# Binder mutations against an Rrf2 family transcriptional regulator

The target is an Rrf2 family transcriptional regulator.

Target sequence: MNLKNQVEWALHCCAVLSNLPEGRYLSARSLSEFHGVPKEYLGKALQGLSKAGIVHTTLGPSGGYRLALPAGEITFLNVVEAVEGRKSTFQCSEIRANNPCRPGDFCDDKPCAIARVMWKADEAWRQTLAAVSLADLQQTLQQDLPAEILRRSTEWLLDRAG

Starting minibinder: GLSPIQRLVRAFEPALLDYYRAVFGDEDYDPEFPRTLEDIANDADAFRALPNNDALFIDEALDDAYDKAERGEIDVDYEDYEDDLEELYEELAS

Modelled complex:
């Protein structure tokens, strides 16, 4: 399993956006400054989130991004799929069919046994990410970070929100 | 006469294309993007017809290109376009 940096950036942006009061937006510039990531590197992640309906966009001097859904309704899996697409981690090429001892008209009634194992692992991975919402992440951050850092981060973001 | 968005896109097109490629890379390059810029250059209504996320991307690319021109990193006389950028922002805010 190899997830692109885009997934990491998308999740961090969503975490920041989930802290915004209703009706407020953050620009790509503000998200870039908060995370120390060049604005153009966030652009692809933000476009993926927008196309998937995870964020709303608005235009103008106070424009930017906000979550399109309540944080509790957005899962880690939703974010990963918005950026990477819905892709299986294992692709079966059906090489069992190349067996020289196989009768020419033999028809398998099940997918490849190796593929079945690998797809089960992929499903377990997806189920794990589907079980964690952005609201769950917010609760974890509130437990893991000092209150001073949380307060300062919120103030910094609100000073820059549209 | 040309609208502010048309003048900006025409002046900054190479920088807008560079920004797009920096964001998406060769693997996710969409040939529709250069066509979208050409459409806007020829008709300001093409910009207004874009989905908000596409229009925001172009606005973000223009901001980046203007900043680069101010720093002398691209060959555009940014002072000629300062009023156009202000007028575009006023239109987007309405």
């Amino acid at each position: 399993m190899n997830l692109k940096n885009q997934v990491e950036w998308a999740l961090h942006c969503c975490a920041v956006l989930s802290n915004l009061p209703e009706g407020r937006y953050l620009s790509a510039r503000s998200l870039s400054e908060f995370h120390g990531v060049p604005k153009e590197y966030l652009g692809k992640a933000l476009q993926g989130l927008s196309k998937a309906g995870i964020v709303h966009t608005t235009l103008g001097p106070s424009g930017g991004y906000r979550l399109a859904l309540p944080a509790g309704e957005i899962t880690f899996l939703n974010v990963v799929e918005a950026v990477e697409g819905r892709k299986s981690t294992f692709q079966c090429s059906e090489i069992r069919a190349n067996n020289p001892c196989r009768p020419g008209d033999f028809c398998d009634d099940k997918p490849c046994a190796i593929a079945r194992v690998m797809w089960k692992a992929d499903e377990a991975w997806r189920q794990t990410l589907a079980a964690v919402s952005l609201a769950d992440l917010q609760q974890t951050l509130q437990q893991d970070l000092p209150a001073e850092i949380l307060r300062r981060s919120t103030e910094w973001l609100l000073d820059r929100a549209g | 006469g040309l609208s502010p968005i048309q003048r900006l896109v025409r002046a900054f097109e190479p920088a807008l294309l560079d920004y797009y490629r920096a964001v998406f890379g060769d693997e996710d390059y969409d040939p529709e993007f250069p066509r979208t810029l050409e459409d806007i250059a020829n008709d300001a209504d093409a910009f207004r017809a874009l989905p908000n996320n596409d229009a925001l991307f172009i606005d973000e690319a223009l901001d980046d290109a203007y900043d680069k021109a101010e720093r002398g990193e691209i060959d555009v006389d940014y002072e000629d376009y300062e009023d156009d950028l202000e007028e575009l922002y006023e239109e987007l805010a309405s």

All structures and binding outcomes here were computed, and none was measured.

## 1. Alanine 22 to aspartate

The binder's Ala22, in helix 1, rested against target Glu40. With aspartate there, predicted binding held steady. Asp22 kept the contact but brought like charges together, apparently at little net cost. The starting design was retained.

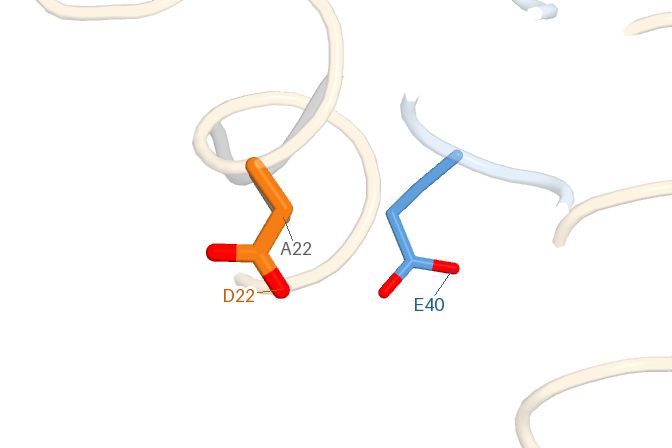
Alanine 22 to aspartate beside target Glu40, with the old side chain gray, the new one orange and target residues blue. Only one of the repeated predictions is pictured each time, with dashes for its possible hydrogen bonds; the text follows the consensus of the predictions, so the two can differ.

## 2. Alanine 22 to arginine

The same alanine beside target Glu40 next became arginine. This greatly increased predicted affinity, and the mutation was carried forward. Arg22 formed a salt bridge with Glu40, the likely source of the gain. Elsewhere, binder Tyr89 reached target Gly60, while binder Asn52 lost touch with target Leu59.

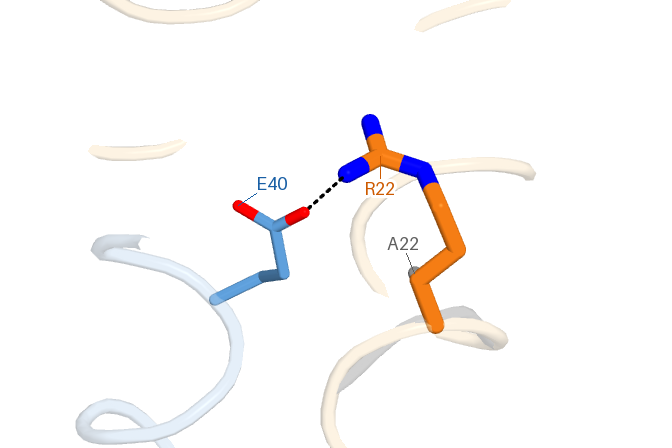
Alanine 22 to arginine, with target Glu40.

## 3. Aspartate 54 to glutamate

The binder's Asp54, in helix 4, only grazed target Gln47 and Lys51. For the glutamate variant, computed affinity rose sharply, and the mutation was kept. Glu54 made no lasting target contact, so the contacts do not explain the gain. Glutamate generally suits helices better than aspartate and may have steadied the binder.

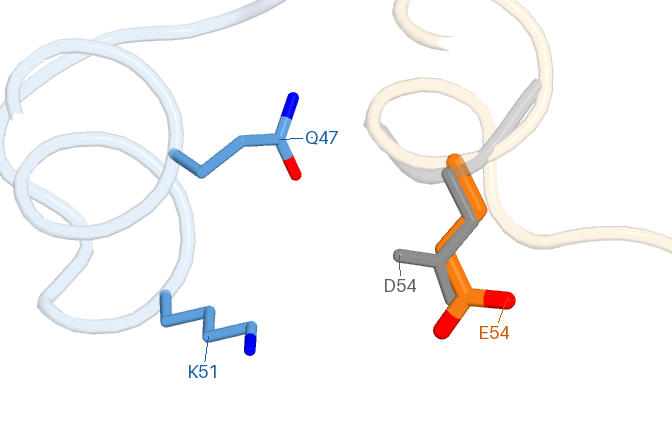
Aspartate 54 to glutamate, with target Gln47 and Lys51.

## 4. Phenylalanine 24 to isoleucine

The binder's Phe24, in helix 1, lay against target Lys44 and Gln47. In predicted binding, the isoleucine variant fell far behind the best design so far and was discarded. Ile24 offered only a hydrogen bond from its backbone to Lys44. The broad ring probably covered those long side chains better than a compact, branched group could.

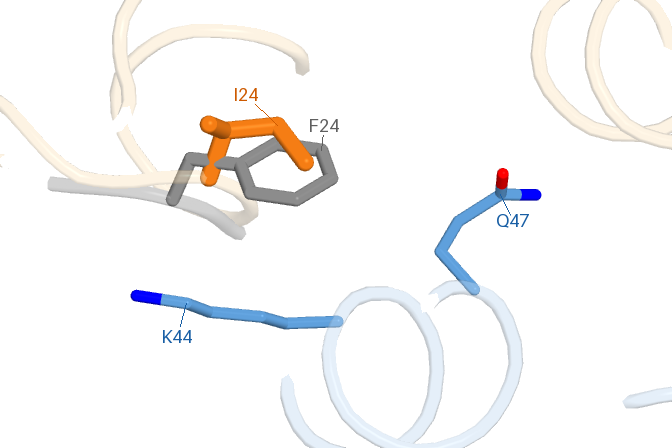
Phenylalanine 24 to isoleucine, with target Lys44 and Gln47.

## 5. Tyrosine 19 to threonine

The binder's Tyr19, also in helix 1, leaned on target Lys39 and Glu40. With threonine in place, the binder was expected to bind far worse, so tyrosine stayed. The complex could not be modelled reliably, which leaves the cause uncertain. Threonine may be too small to fill the ring's space.

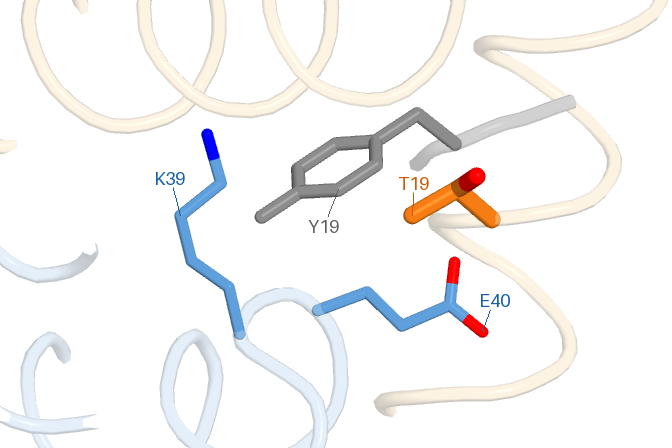
Tyrosine 19 to threonine, with target Lys39 and Glu40.

## 6. Arginine 22 to leucine

Leucine was tried in place of binder Arg22, the salt-bridge partner of target Glu40. Modelled binding dropped steeply, and the mutation was rejected. Leu22 still touched Glu40, but a hydrocarbon side chain presumably could not make up for the lost charge pairing.

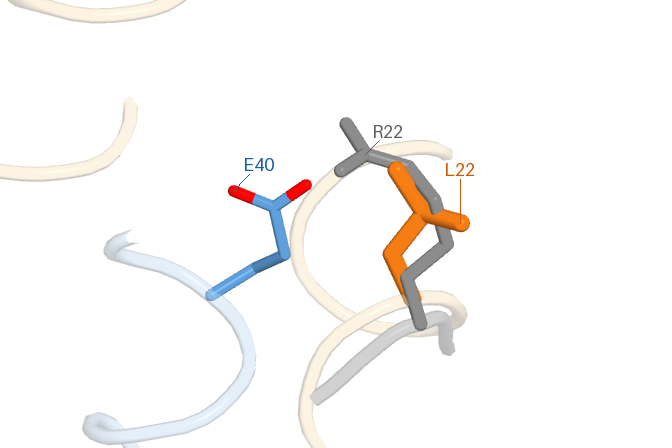
Arginine 22 to leucine, with target Glu40.

## 7. Arginine 22 to glutamine

The arginine paired with target Glu40 was then changed to glutamine. This decreased predicted affinity, though less than leucine had, and arginine remained. Gln22 touched Glu40 without a salt bridge, suggesting that polarity alone could not replace a positive charge.

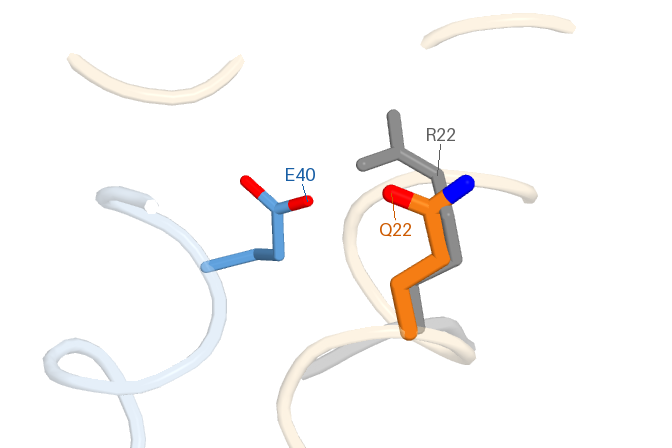
Arginine 22 to glutamine, with target Glu40.

## 8. Aspartate 63 to glutamate

The binder's Asp63, in helix 4, formed salt bridges with target Arg29 and Lys39. For the glutamate variant, computed affinity stayed level, and aspartate was retained. Glu63 preserved the bridges and also lay against Arg29, so charge seemed to matter more than length.

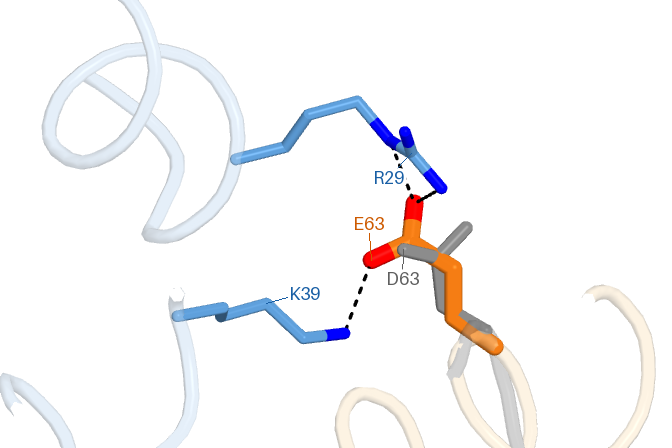
Aspartate 63 to glutamate, with target Arg29 and Lys39.

## 9. Valine 23 to phenylalanine

The binder's Val23, in helix 1, nestled against target Glu40, Gly43 and Lys44. The phenylalanine variant was predicted to bind far more weakly than the best design so far and was dropped. No dependable binding arrangement emerged. Glycine lets a partner approach a helix closely, and a large ring may not have fitted there.

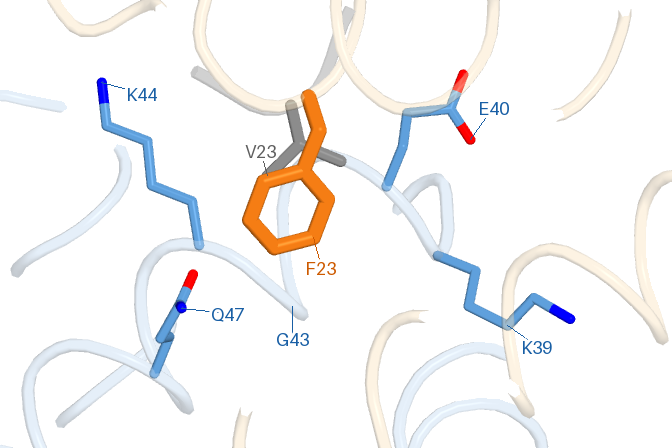
Valine 23 to phenylalanine, with target Lys39, Glu40, Gly43, Lys44 and Gln47.

## 10. Glutamate 27 to phenylalanine

The binder's Glu27 sat in a loop with no consistent target contact. With phenylalanine in its place, expected binding was much poorer, and the mutation was set aside. Phe27 found no steady partner either, so the contacts leave the loss unexplained.

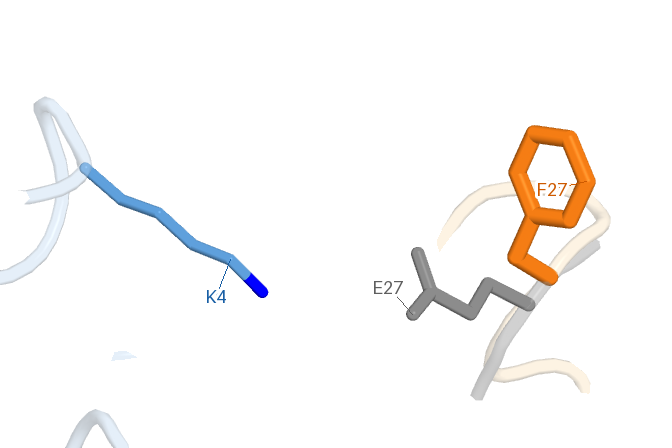
Glutamate 27 to phenylalanine, with target Lys4.

## 11. Alanine 93 to phenylalanine

Phenylalanine was tried at binder Ala93, which touched target Pro61 from helix 5. Modelled binding dropped, and alanine stayed. Phe93 also touched Pro61 but gained no new partner, and the contacts give no clear reason for the decline.

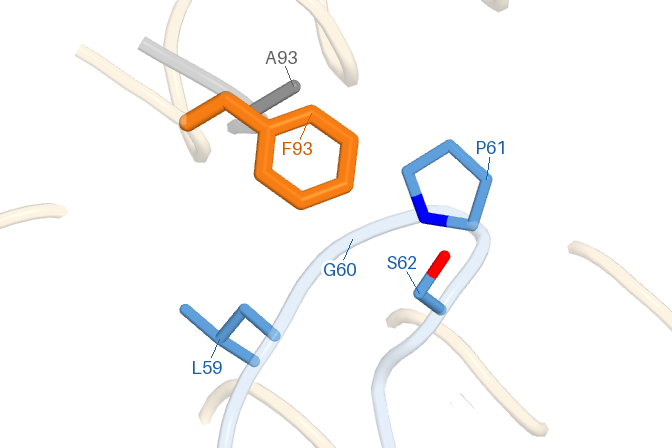
Alanine 93 to phenylalanine, with target Leu59, Gly60, Pro61 and Ser62.

## 12. Aspartate 28 to asparagine

The binder's loop residue Asp28 lay against target Lys44 and formed a salt bridge with it. Changing it to asparagine decreased predicted affinity, so the mutation was not kept. Asn28 only brushed Lys44. Since the two side chains are similar in shape, the missing charge was the likely cause.

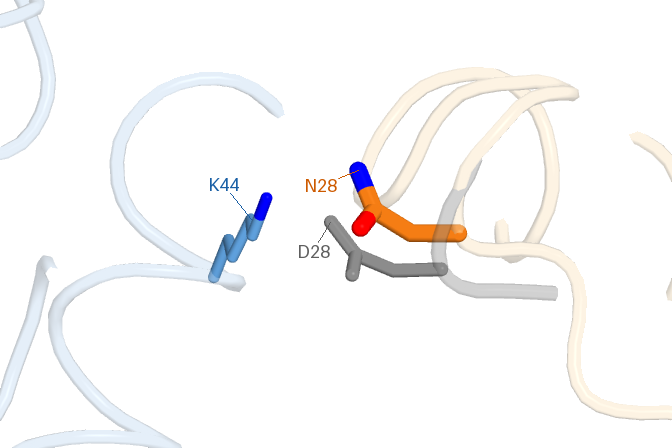
Aspartate 28 to asparagine, with target Lys44.

## 13. Leucine 56 to arginine

The binder's Leu56, in helix 4, fitted against target Thr57, Leu59, Gly64 and Tyr65. For the arginine variant, computed affinity fell sharply, and leucine was retained.

Arg56 still touched Thr57 and Leu59 and hydrogen-bonded to the backbone of target Thr58, but it left Gly64 and Tyr65. Binder Asn53 also lost its contact with target Ser50 and its backbone hydrogen bond to Thr57. A long, charged side chain probably suited this largely nonpolar patch poorly.

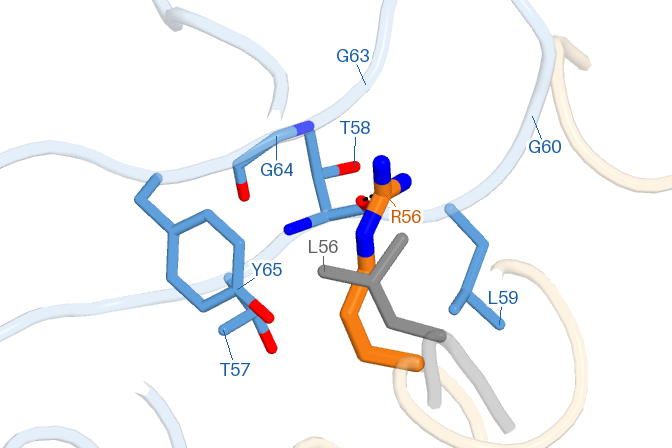
Leucine 56 to arginine, with target Thr57, Thr58, Leu59, Gly60, Gly63, Gly64 and Tyr65.

## 14. Leucine 56 to glycine

The same leucine, lying across target Thr57, Leu59, Gly64 and Tyr65, next became glycine. In predicted binding, this variant trailed the best design so far by a wide margin and was discarded.

Gly56 scarcely reached Thr57 and Leu59. Binder Asn52 and Asp59 gained hydrogen bonds to the backbone of target Thr57 and Gly60, respectively. However, binder Asn53 lost its bond to Thr57, and binder Glu60 lost its hold on target Ala28 and Lys39. The new bonds apparently could not replace leucine's hydrophobic filling, and glycine may also have loosened the helix.

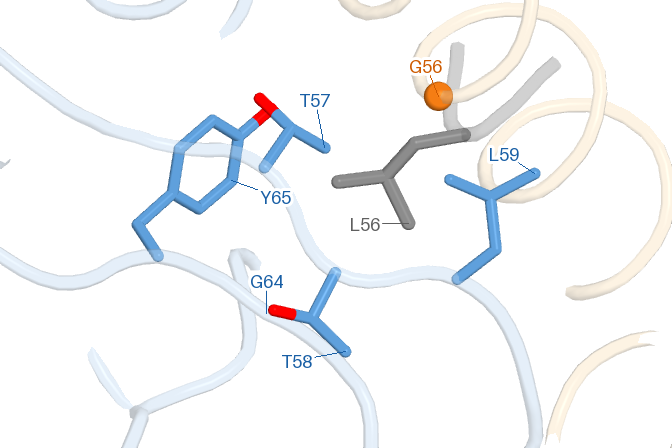
Leucine 56 to glycine, with target Thr57, Thr58, Leu59, Gly64 and Tyr65.

## 15. Aspartate 59 to leucine

The binder's Asp59, in helix 4, had no stable contact with the target. With leucine in place, the binder was expected to bind better, and the mutation was carried forward. The new side chain settled against the target's own Leu59, probably shielding more of that nonpolar surface from water.

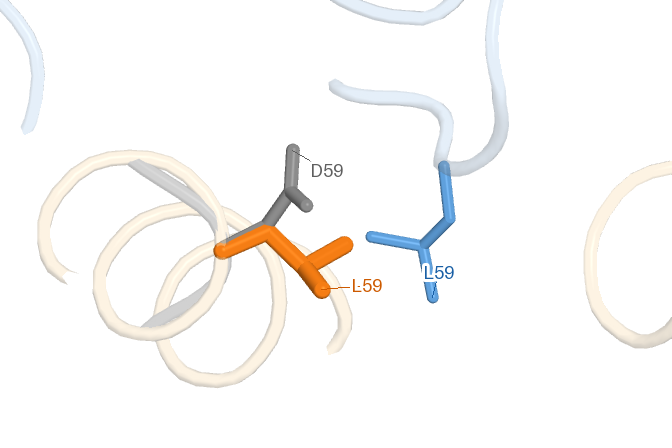
Binder aspartate 59 to leucine, with target Leu59.

## 16. Tyrosine 19 to phenylalanine

Phenylalanine was tried at binder Tyr19, which lay along target Lys39 and Glu40. Modelled binding held steady, and tyrosine stayed. Phe19 touched only Glu40, binder Arg22 added close contact with Glu40, and binder Glu60 lost its backbone hydrogen bond to Lys39. Together with the threonine result, this suggested that the ring mattered more than its hydroxyl.

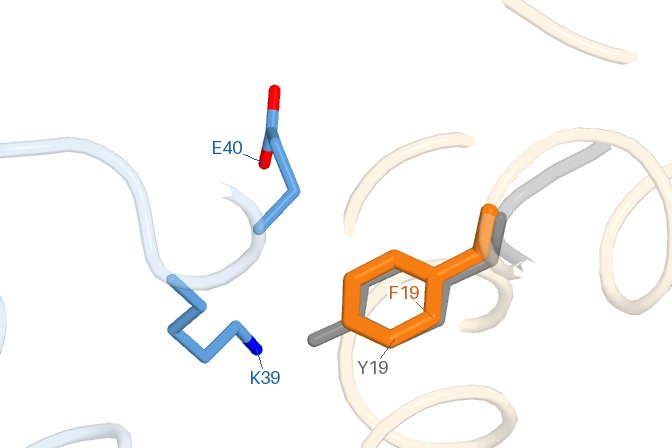
Tyrosine 19 to phenylalanine, with target Lys39 and Glu40.

## 17. Asparagine 53 to glutamate

The binder's Asn53, in helix 4, touched target Ser50 and hydrogen-bonded to Gln47 through its side chain and to Gln47 and Thr57 through its backbone. Changing it to glutamate left predicted affinity about the same, so asparagine was retained. Glu53 kept only the Ser50 contact and the backbone bond to Gln47, implying that the other bonds were dispensable or their loss was offset.

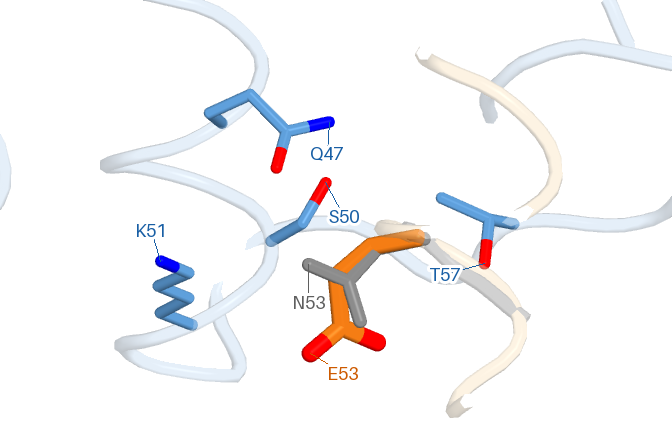
Asparagine 53 to glutamate, with target Gln47, Ser50, Lys51 and Thr57.

## 18. Tyrosine 89 to arginine

The binder's Tyr89, in helix 5, covered target Gly60 and Pro61. For the arginine variant, computed affinity fell steeply, and the mutation was rejected. Arg89 hardly met either residue, and binder Asp63 lost its salt bridges to target Arg29 and Lys39. A flat ring probably seated this target loop better than a flexible, charged chain.

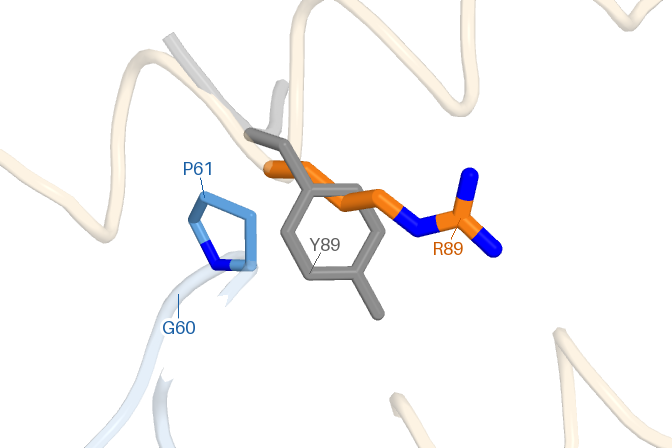
Tyrosine 89 to arginine, with target Gly60 and Pro61.

## The final design

The best design overall combined alanine 22 to arginine, aspartate 54 to glutamate and aspartate 59 to leucine. Its interface was modelled with confidence, and its predicted binding far exceeded that of the starting design.

Final sequence: GLSPIQRLVRAFEPALLDYYRRVFGDEDYDPEFPRTLEDIANDADAFRALPNNEALFILEALDDAYDKAERGEIDVDYEDYEDDLEELYEELAS

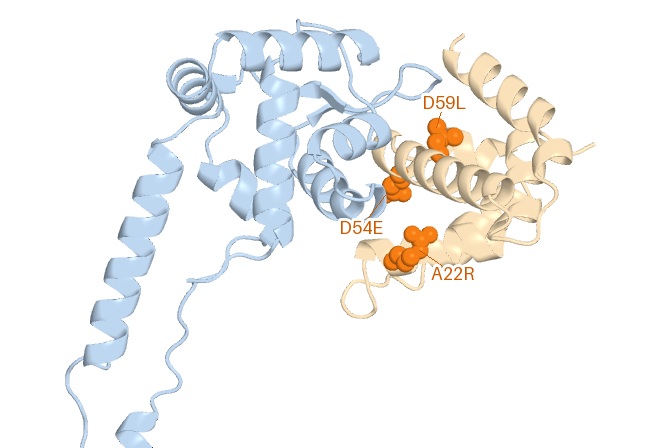
The whole final complex, with the target pale blue, the binder pale orange and the side chains that differ from the start as orange spheres.

## What this target wants from a binder

Along the target helix running from Lys39 to Gln47, the predictions favor aromatic rings at binder positions 19 and 24, with a compact residue such as valine at 23. They also favor complementary charges: arginine at binder position 22 facing target Glu40, aspartate at 28 facing Lys44, and either acidic residue at 63 facing Arg29 and Lys39.

Around target Thr57 to Tyr65, they favor hydrophobic cover from leucines at binder positions 56 and 59 and tyrosine at 89. Glutamate is preferred at binder positions 27 and 54, although neither has a steady target partner.

The predictions argue against removing the rings at binder positions 19, 24 and 89, neutralizing 22 or 28, placing phenylalanine at 23, 27 or 93, and exchanging Leu56 for a charged or very small residue.